Side-chain changes in a nanobody against a plasmid maintenance system killer protein

The site on this bacterial plasmid maintenance system killer protein sets acidic, basic and nonpolar side chains close together on short stretches of helix and loop. A binder has to cover that mixed surface while supplying partners for the polar groups it shields from water. All structures and binding effects described here are predictions from modelled interfaces, not measurements.

Target sequence: MIKNFKDKETERLFKTGISKKLPSHIIKTAIRKLDMLDAAYEIKDLEIPPGNRLERLKGNLKEYYSIRINDQYRIIFKFEQGNAYDVQIIDYHK

Starting nanobody: QVQLVESGGGLVQAGDSLRVSCAGSGFTGDPLAVGWFRQAPGKEREFVASIIGEDITKYADSVRGRFTISRDNAESMMYLQMNSLKPEDTAVYYCAATLKRKYGMREPSYFDYWGQGTQVTVSS

Folding the sequences together gives this model.
């Protein structure tokens, strides 16, 4: 389950379903992906659906996993013992 | 007013299957999340299963692979199919629902509406 968030906007979206800062066209998908993350027992649960494109990040983010919202946005997080930490929606297309 | 009514509980043998149902009424829309909890004598009410949205399910480890939660929003129904029942599954089973998005999940406090419970007894 999700235990904490890295930023307040991601937290607000998860808790309320509303965001004015994130693009409106990703909100429904972002909420669904956050719900999948909250429901996961282990990291491999997030391999389904394949469109999640679950991957472990590299470099200074090597402790993080990501799942895809669309070509531009991802959810990044740490995952340990069935729990997700430092959950954040990021703009991955730079 | 919102009401949830469980049915389908009963006495069964270890290894049997049983399906419990929950009928909802008085909702102003489809619940955001629905779930099942259970309470054995002398124990705290514990999480069994939930559905968030249409198809995102979560199960307690003790029932994962044996129990299946489902919902039918058109009929305002929620179901718990319980397979390979064990004596330790003996409890009062409660259905629960919420219309409001909240933080986290497996806690009874996540759900605003509760049924009266249905007794499931599994004899050895």
């Amino acid at each position: 389950m999700i235990k904490n968030f890295k930023d307040k906007e991601t937290e607000r979206l998860f808790k309320t379903g509303i965001s004015k800062k994130l693009p409106s066209h990703i909100i429904k998908t972002a909420i669904r992906k956050l719900d999948m993350l909250d429901a996961a027992y282990e990291i491999k649960d997030l391999e389904i659906p394949p469109g999640n494109r679950l991957e472990r990040l590299k470099g200074n983010l090597k402790e993080y996993y990501s799942i895809r919202i669309n070509d531009q946005y991802r959810i990044i997080f740490k995952f340990e013992q069935g729990n997700a930490y430092d959950v954040q929606i990021i703009d991955y297309h730079k | 007013q919102v009401q949830l009514v469980e049915s389908g509980g009963g006495l069964v043998q270890a290894g049997d299957s049983l399906r419990v149902s929950c009928a909802g009424s008085g909702f102003t829309g489809d619940p955001l999340a629905v779930g099942w909890f259970r309470q054995a004598p002398g124990k705290e009410r514990e999480f069994v299963a939930s559905i968030i949205g249409e198809d995102i399910t979560k199960y307690a480890d003790s029932v994962r692979g044996r129990f299946t939660i489902s919902r039918d929003n058109a009929e305002s129904m929620m179901y718990l199919q319980m397979n390979s029942l064990k004596p330790e599954d003996t409890a009062v089973y409660y259905c629960a629902a919420t219309l409001k998005r909240k933080y986290g999940m497996r806690e009874p406090s996540y759900f605003d509406y509760w049924g009266q419970g249905t007794q499931v007894t599994v004899s050895s």

Residues are numbered sequentially along each chain, without an antibody numbering scheme. In the starting model, the binder's CDR2 lies against the target helix carrying R32, D35, M36, D38 and A39, and reaches the loop residue Y41. CDR3 meets the target's N-terminus, F14 to T16, and D35. Every change is made in the binder and compared with the parent sequence, meaning the best design up to that point.

As a result of R101→K, predicted affinity falls sharply. In the parent sequence, this CDR3 arginine hydrogen-bonds to the backbone of target F14, rests against K15 and T16, and forms a salt bridge with D35. With lysine, the complex cannot be modelled reliably. Lysine keeps the positive charge, but its shorter side chain and single amino group probably cannot span F14 and D35 as the broad guanidinium group does.

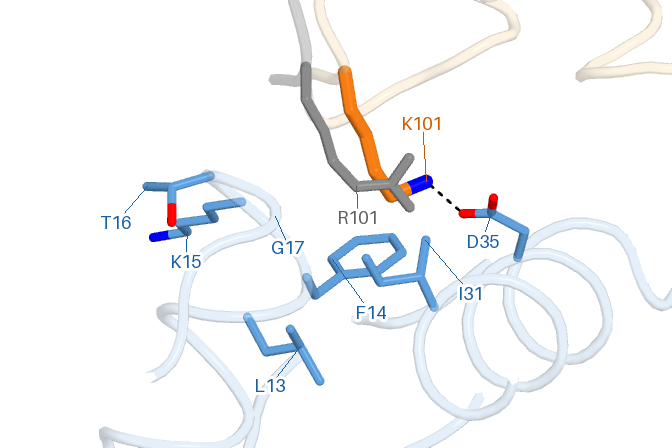
R101→K near target F14, K15, T16 and D35, with the old side chain in gray, the new one in orange and target residues in blue. Here and below, any dashes link polar atoms that lie close in one sampled model; the description keeps to bonds found in a majority of the models.

Under Y103→H, the modelled interface becomes neither stronger nor weaker. The CDR3 tyrosine donates a hydrogen bond to the backbone of target I2 and lies against F14 and K15. Histidine, also a ring with a polar group, preserves the I2 bond and the F14 contact but loses K15, apparently at little cost. The parent sequence keeps its tyrosine.

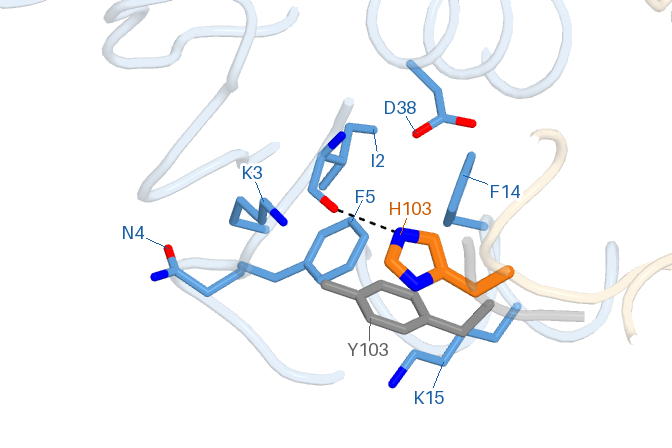
Y103→H with target I2, F14 and K15.

Y59→H leaves the binder's predicted hold on the target about as it was. This CDR2 residue hydrogen-bonds to target Y41 through its own backbone, and histidine does the same. A main-chain bond needs no particular side chain, which plausibly explains the tolerance. The change is not adopted.

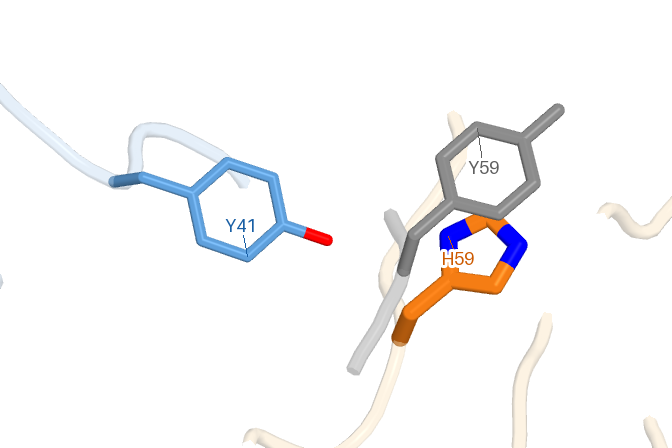
Y59→H beside target Y41.

If Y103→V is engineered into this binder, the target is expected to find it an essentially unchanged partner. Valine still touches target F14 and K15, but has no polar group with which to bond to I2. Neither that bond nor the aromatic ring therefore appears necessary. The parent sequence is unchanged.

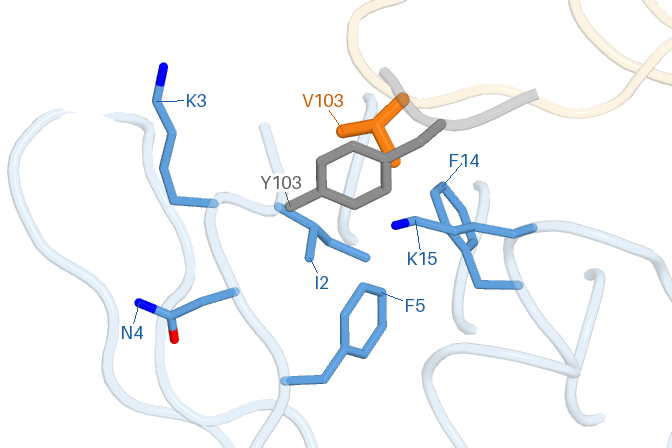
Y103→V with target I2, F14 and K15.

K58→E is predicted to bring a severe impairment. The CDR2 lysine hydrogen-bonds to the backbone of target D38 and lies along A39 and Y41, whereas the glutamate variant yields no dependable binding geometry. A carboxylate cannot donate a hydrogen bond to a backbone carbonyl, and it would bring negative charge toward target D35 and D38. Either effect could account for the loss.

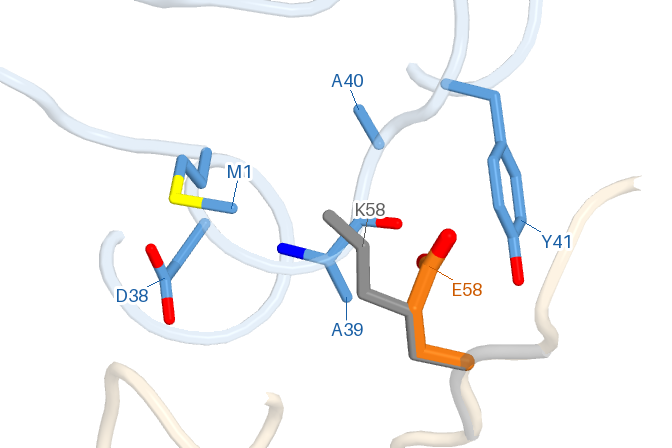
K58→E laid onto the parent's pose, near target D38, A39 and Y41.

For this binder, T57→P greatly hinders predicted binding. The CDR2 threonine only grazes target A39, yet with proline the model finds no convincing placement for the binder. So slight a contact does not explain the result. Proline restricts the backbone and removes an amide hydrogen, so it may distort the segment that positions the neighbouring binder residues I56 and K58.

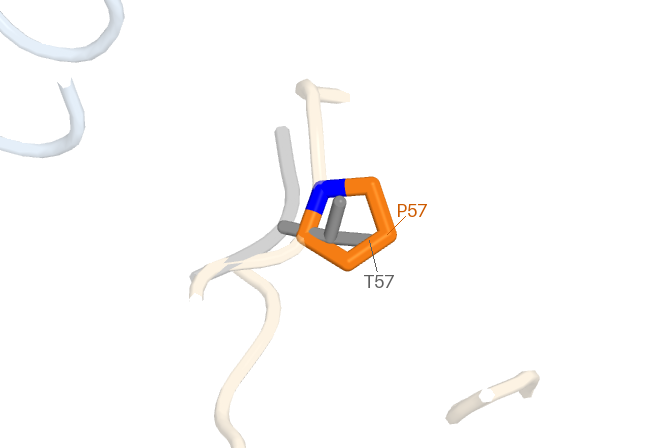
T57→P laid onto the parent's pose, with no target residue close enough to be drawn.

As a result of R101→L, computed affinity drops steeply, and no reliable complex emerges. Leucine offers a nonpolar surface, but it can replace neither the arginine's hydrogen bond to target F14 nor its salt bridge with D35. Hydrophobic contact alone seems insufficient here, and R101 stays.

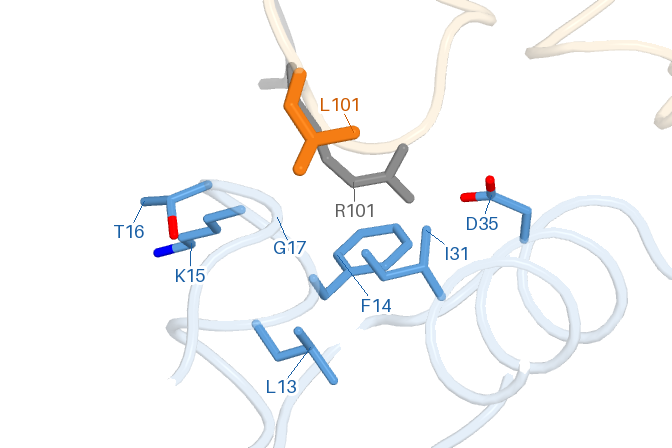
R101→L laid onto the parent's pose, among target F14, K15, T16 and D35.

Under L32→Y, the predicted interface becomes stronger. The binder's CDR1 leucine has no persistent contact with the target, while the longer tyrosine reaches target D35 and hydrogen-bonds to it. Binder R101 also gains contact with target I31. A hydroxyl donor suits a carboxylate, so the new bond is a reasonable source of the gain, though the adjustment around R101 may contribute. Y32 enters the parent sequence.

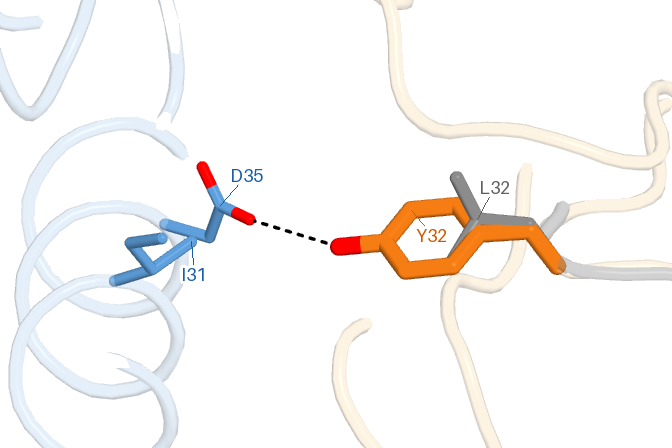
L32→Y near target I31 and D35, with the old binder laid onto the new pose.

R101→N leaves the modelled hold on the target far looser than that of the new parent sequence. Arginine here links the target's F14 backbone, I31 and D35, and with asparagine the binding mode becomes uncertain. Asparagine can donate hydrogen bonds but is short and neutral. Together with the lysine and leucine variants, this suggests that the position needs arginine's combination of reach, charge and multiple donors.

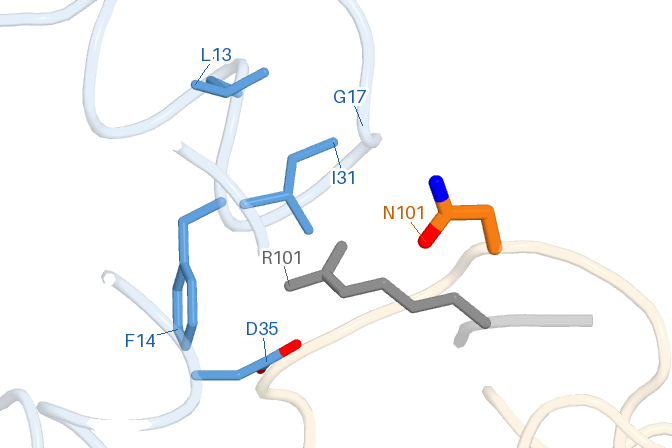
R101→N with target F14, I31 and D35.

If R106→I is introduced, the target is predicted to find the binder a much unchanged partner. In the current parent sequence, this CDR3 arginine contacts target M1 and engages D38 through both a salt bridge and a hydrogen bond to its backbone. Isoleucine merely brushes M1. The lost contacts would suggest a penalty, but exposed ion pairs often yield little once the cost of displacing water is paid. R106 is retained.

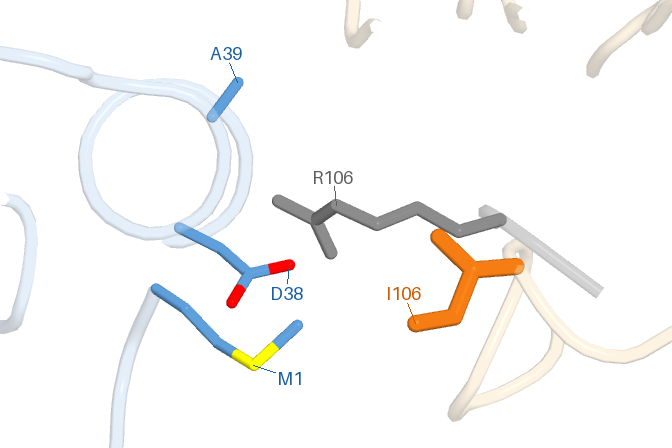
R106→I with target M1, D38 and A39.

T57→K is a probable improvement in the computed binding. Like threonine, lysine makes only glancing contact with target A39, and the differences lie elsewhere. Binder K58 gains a salt bridge with target D35, while the Y32 bond to D35 and the Y59 backbone bond to Y41 disappear. The benefit may come from the repositioned K58 or from extra positive charge near the target's aspartates. Unlike proline, lysine also leaves the backbone amide intact. K57 is carried forward.

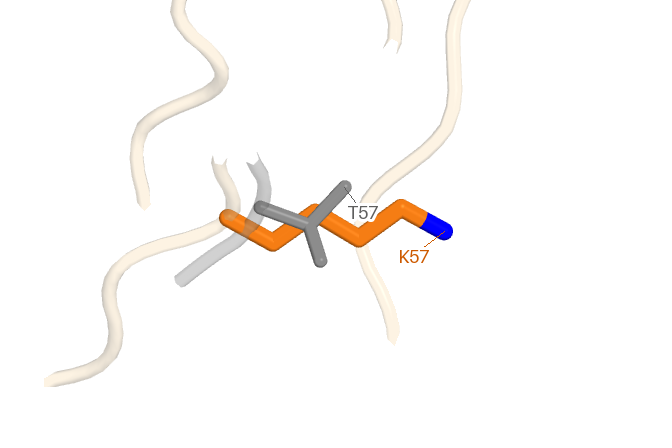
T57→K, with no target residue near enough to be shown.

For this binder, Y103→R is expected to hinder binding severely. The tyrosine, which now contacts only target F14 and K15, gives way to a positive charge close to that of K15. Binder Y32 regains its bond to target D35, but K58 loses its salt bridge there and R106 loses its links to D38. Since histidine and valine are tolerated, repulsion from K15 is a likelier cause than removal of the tyrosine.

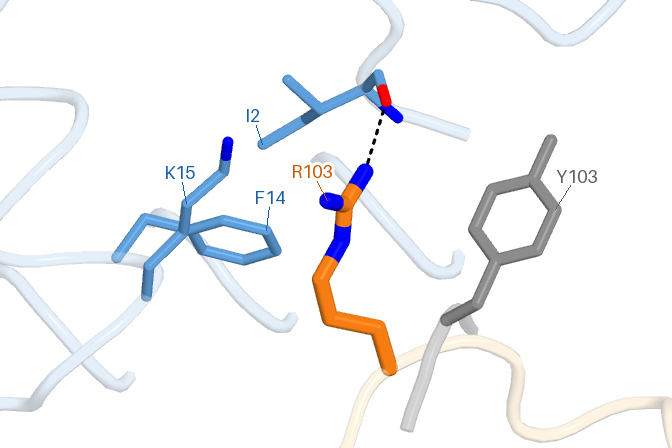
Y103→R near target I2, F14 and K15, with the old binder laid onto the new pose.

As a result of F111→Y, predicted affinity roughly holds. Neither residue at this CDR3 position makes lasting contact with the target, so the added hydroxyl has no evident partner there. The parent sequence keeps F111.

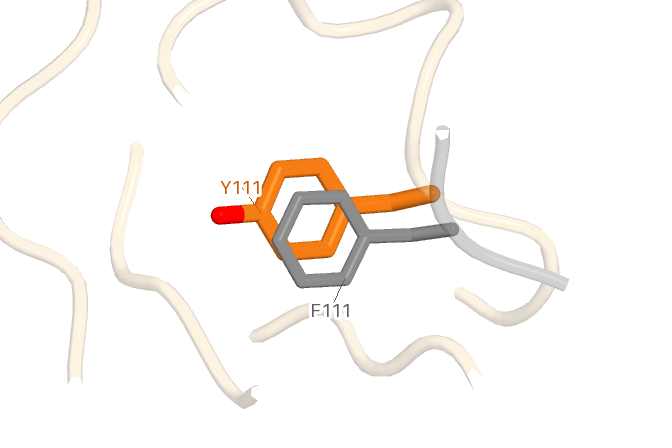
F111→Y, with no target residue within drawing distance.

Under Y103→G, the computed interface becomes stronger. Where tyrosine rests against target F14 and K15, glycine only skims them, so the contacts do not explain the gain directly. Removing the side chain may let the CDR3 backbone adopt a more favorable shape. That reading fits the other variants: ordinary side chains at this position add little, and a positive one interferes. G103 joins the parent sequence.

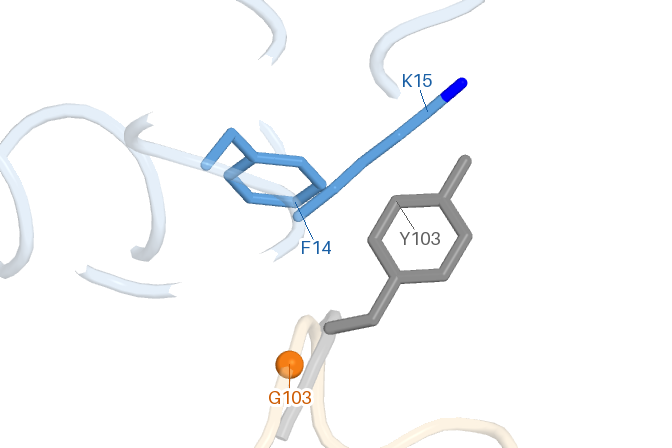
Y103→G beside target F14 and K15.

M105→F leaves the predicted hold on the target looser than the parent's. Neither methionine nor phenylalanine at this CDR3 position engages the target steadily. Binder R101 gains contact with target T16 and G103 forms a main-chain hydrogen bond with K15, but I52 loses contact with D35. The rigid ring may shift the loop at the expense of the CDR2 fit, although the contacts leave the cause uncertain. M105 stays.

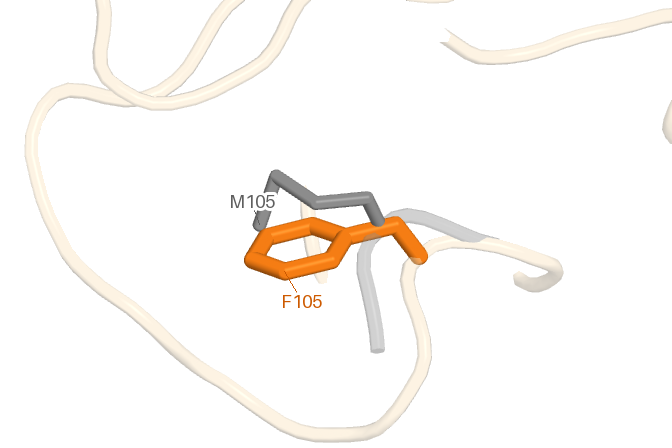
M105→F, with no target residue close enough to appear.

If G29→S is built into this binder, the target is expected to find it about the same partner. This CDR1 position has no sustained target contact with either residue, and the loop seems to accommodate a small side chain. The change is not kept.

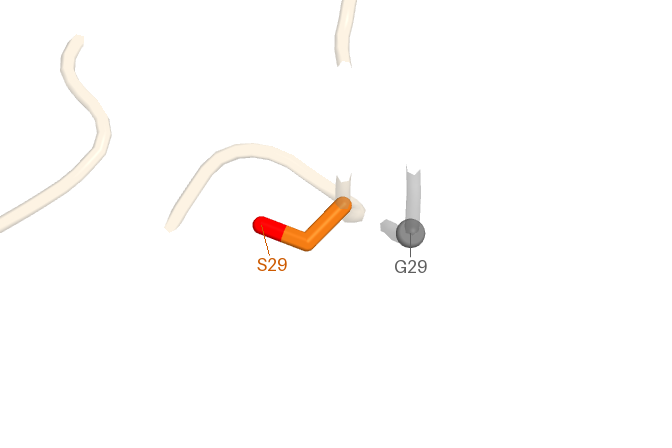
G29→S, with no target residue near enough to be drawn.

Y110→D is a probable improvement in modelled binding, although neither residue at this CDR3 position holds a contact with the target. Binder R101 gains contact with target T16 and G103 forms a main-chain hydrogen bond with K15, while I56 loses contact with M36. An indirect effect on loop shape is plausible. The same contacts are gained under M105→F with the opposite outcome, however, so they cannot be the whole explanation. D110 is adopted.

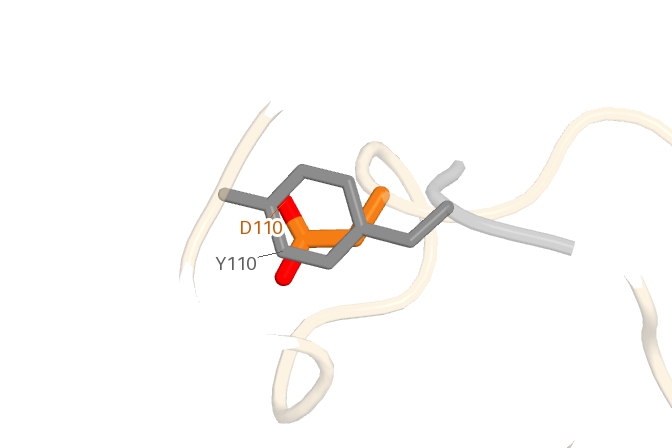
Y110→D, with no target residue close enough to be shown.

For this binder, I52→Y strongly hinders predicted binding. Both CDR2 residues lie against target D35, but the surrounding contacts change. Binder D55 loses its salt bridge with target R32, I56 loses contact with the same arginine, and K58 loses its salt bridge with D35. New hydrogen bonds from Y32 to D35 and from K58 to the D38 backbone do not compensate. The larger ring probably pushes CDR2 out of register with the helix, and I52 is retained.

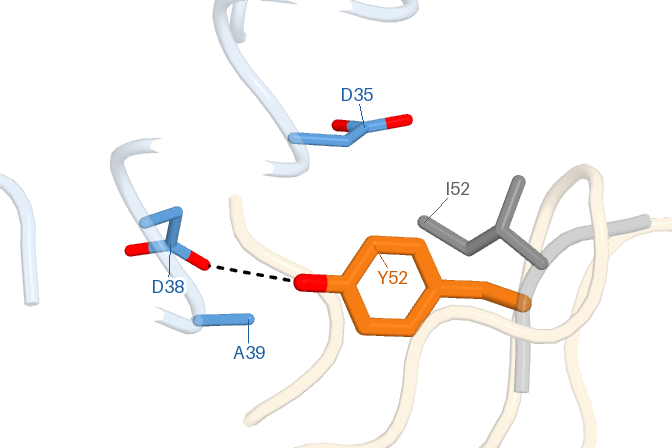
I52→Y with target D35, D38 and A39.

The best design overall carries L32→Y, T57→K, Y103→G and Y110→D. It is predicted to bind far better than the starting nanobody, and its interface is modelled with confidence.

Final nanobody: QVQLVESGGGLVQAGDSLRVSCAGSGFTGDPYAVGWFRQAPGKEREFVASIIGEDIKKYADSVRGRFTISRDNAESMMYLQMNSLKPEDTAVYYCAATLKRKGGMREPSDFDYWGQGTQVTVSS

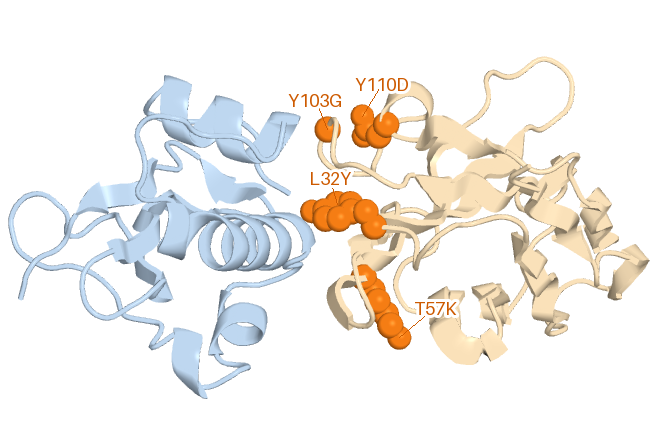
The whole final complex, with the target in pale blue, the binder in pale orange and the side chains that differ from the start as orange spheres.

The predictions favor a binder organized around target D35 and D38. Binder position 101 calls for arginine, which joins D35 to the F14 backbone and lies against T16 and I31. Position 58 favors lysine, which pairs with both aspartates in the final model. A compact nonpolar residue at 52 fits against D35, while D55 and I56 engage target R32, although these last two are not varied. R106 also pairs with D38 but appears replaceable.

Around this core, the models prefer glycine at binder position 103, whose backbone bonds to target K15, along with tyrosine at 32, lysine at 57 and aspartate at 110. The last three have no firm target contact in the final model and may act indirectly. The predictions disfavor replacing R101, even with lysine, and placing an acid at 58, proline at 57, arginine at 103, or a bulky aromatic ring at 52 or, less severely, at 105.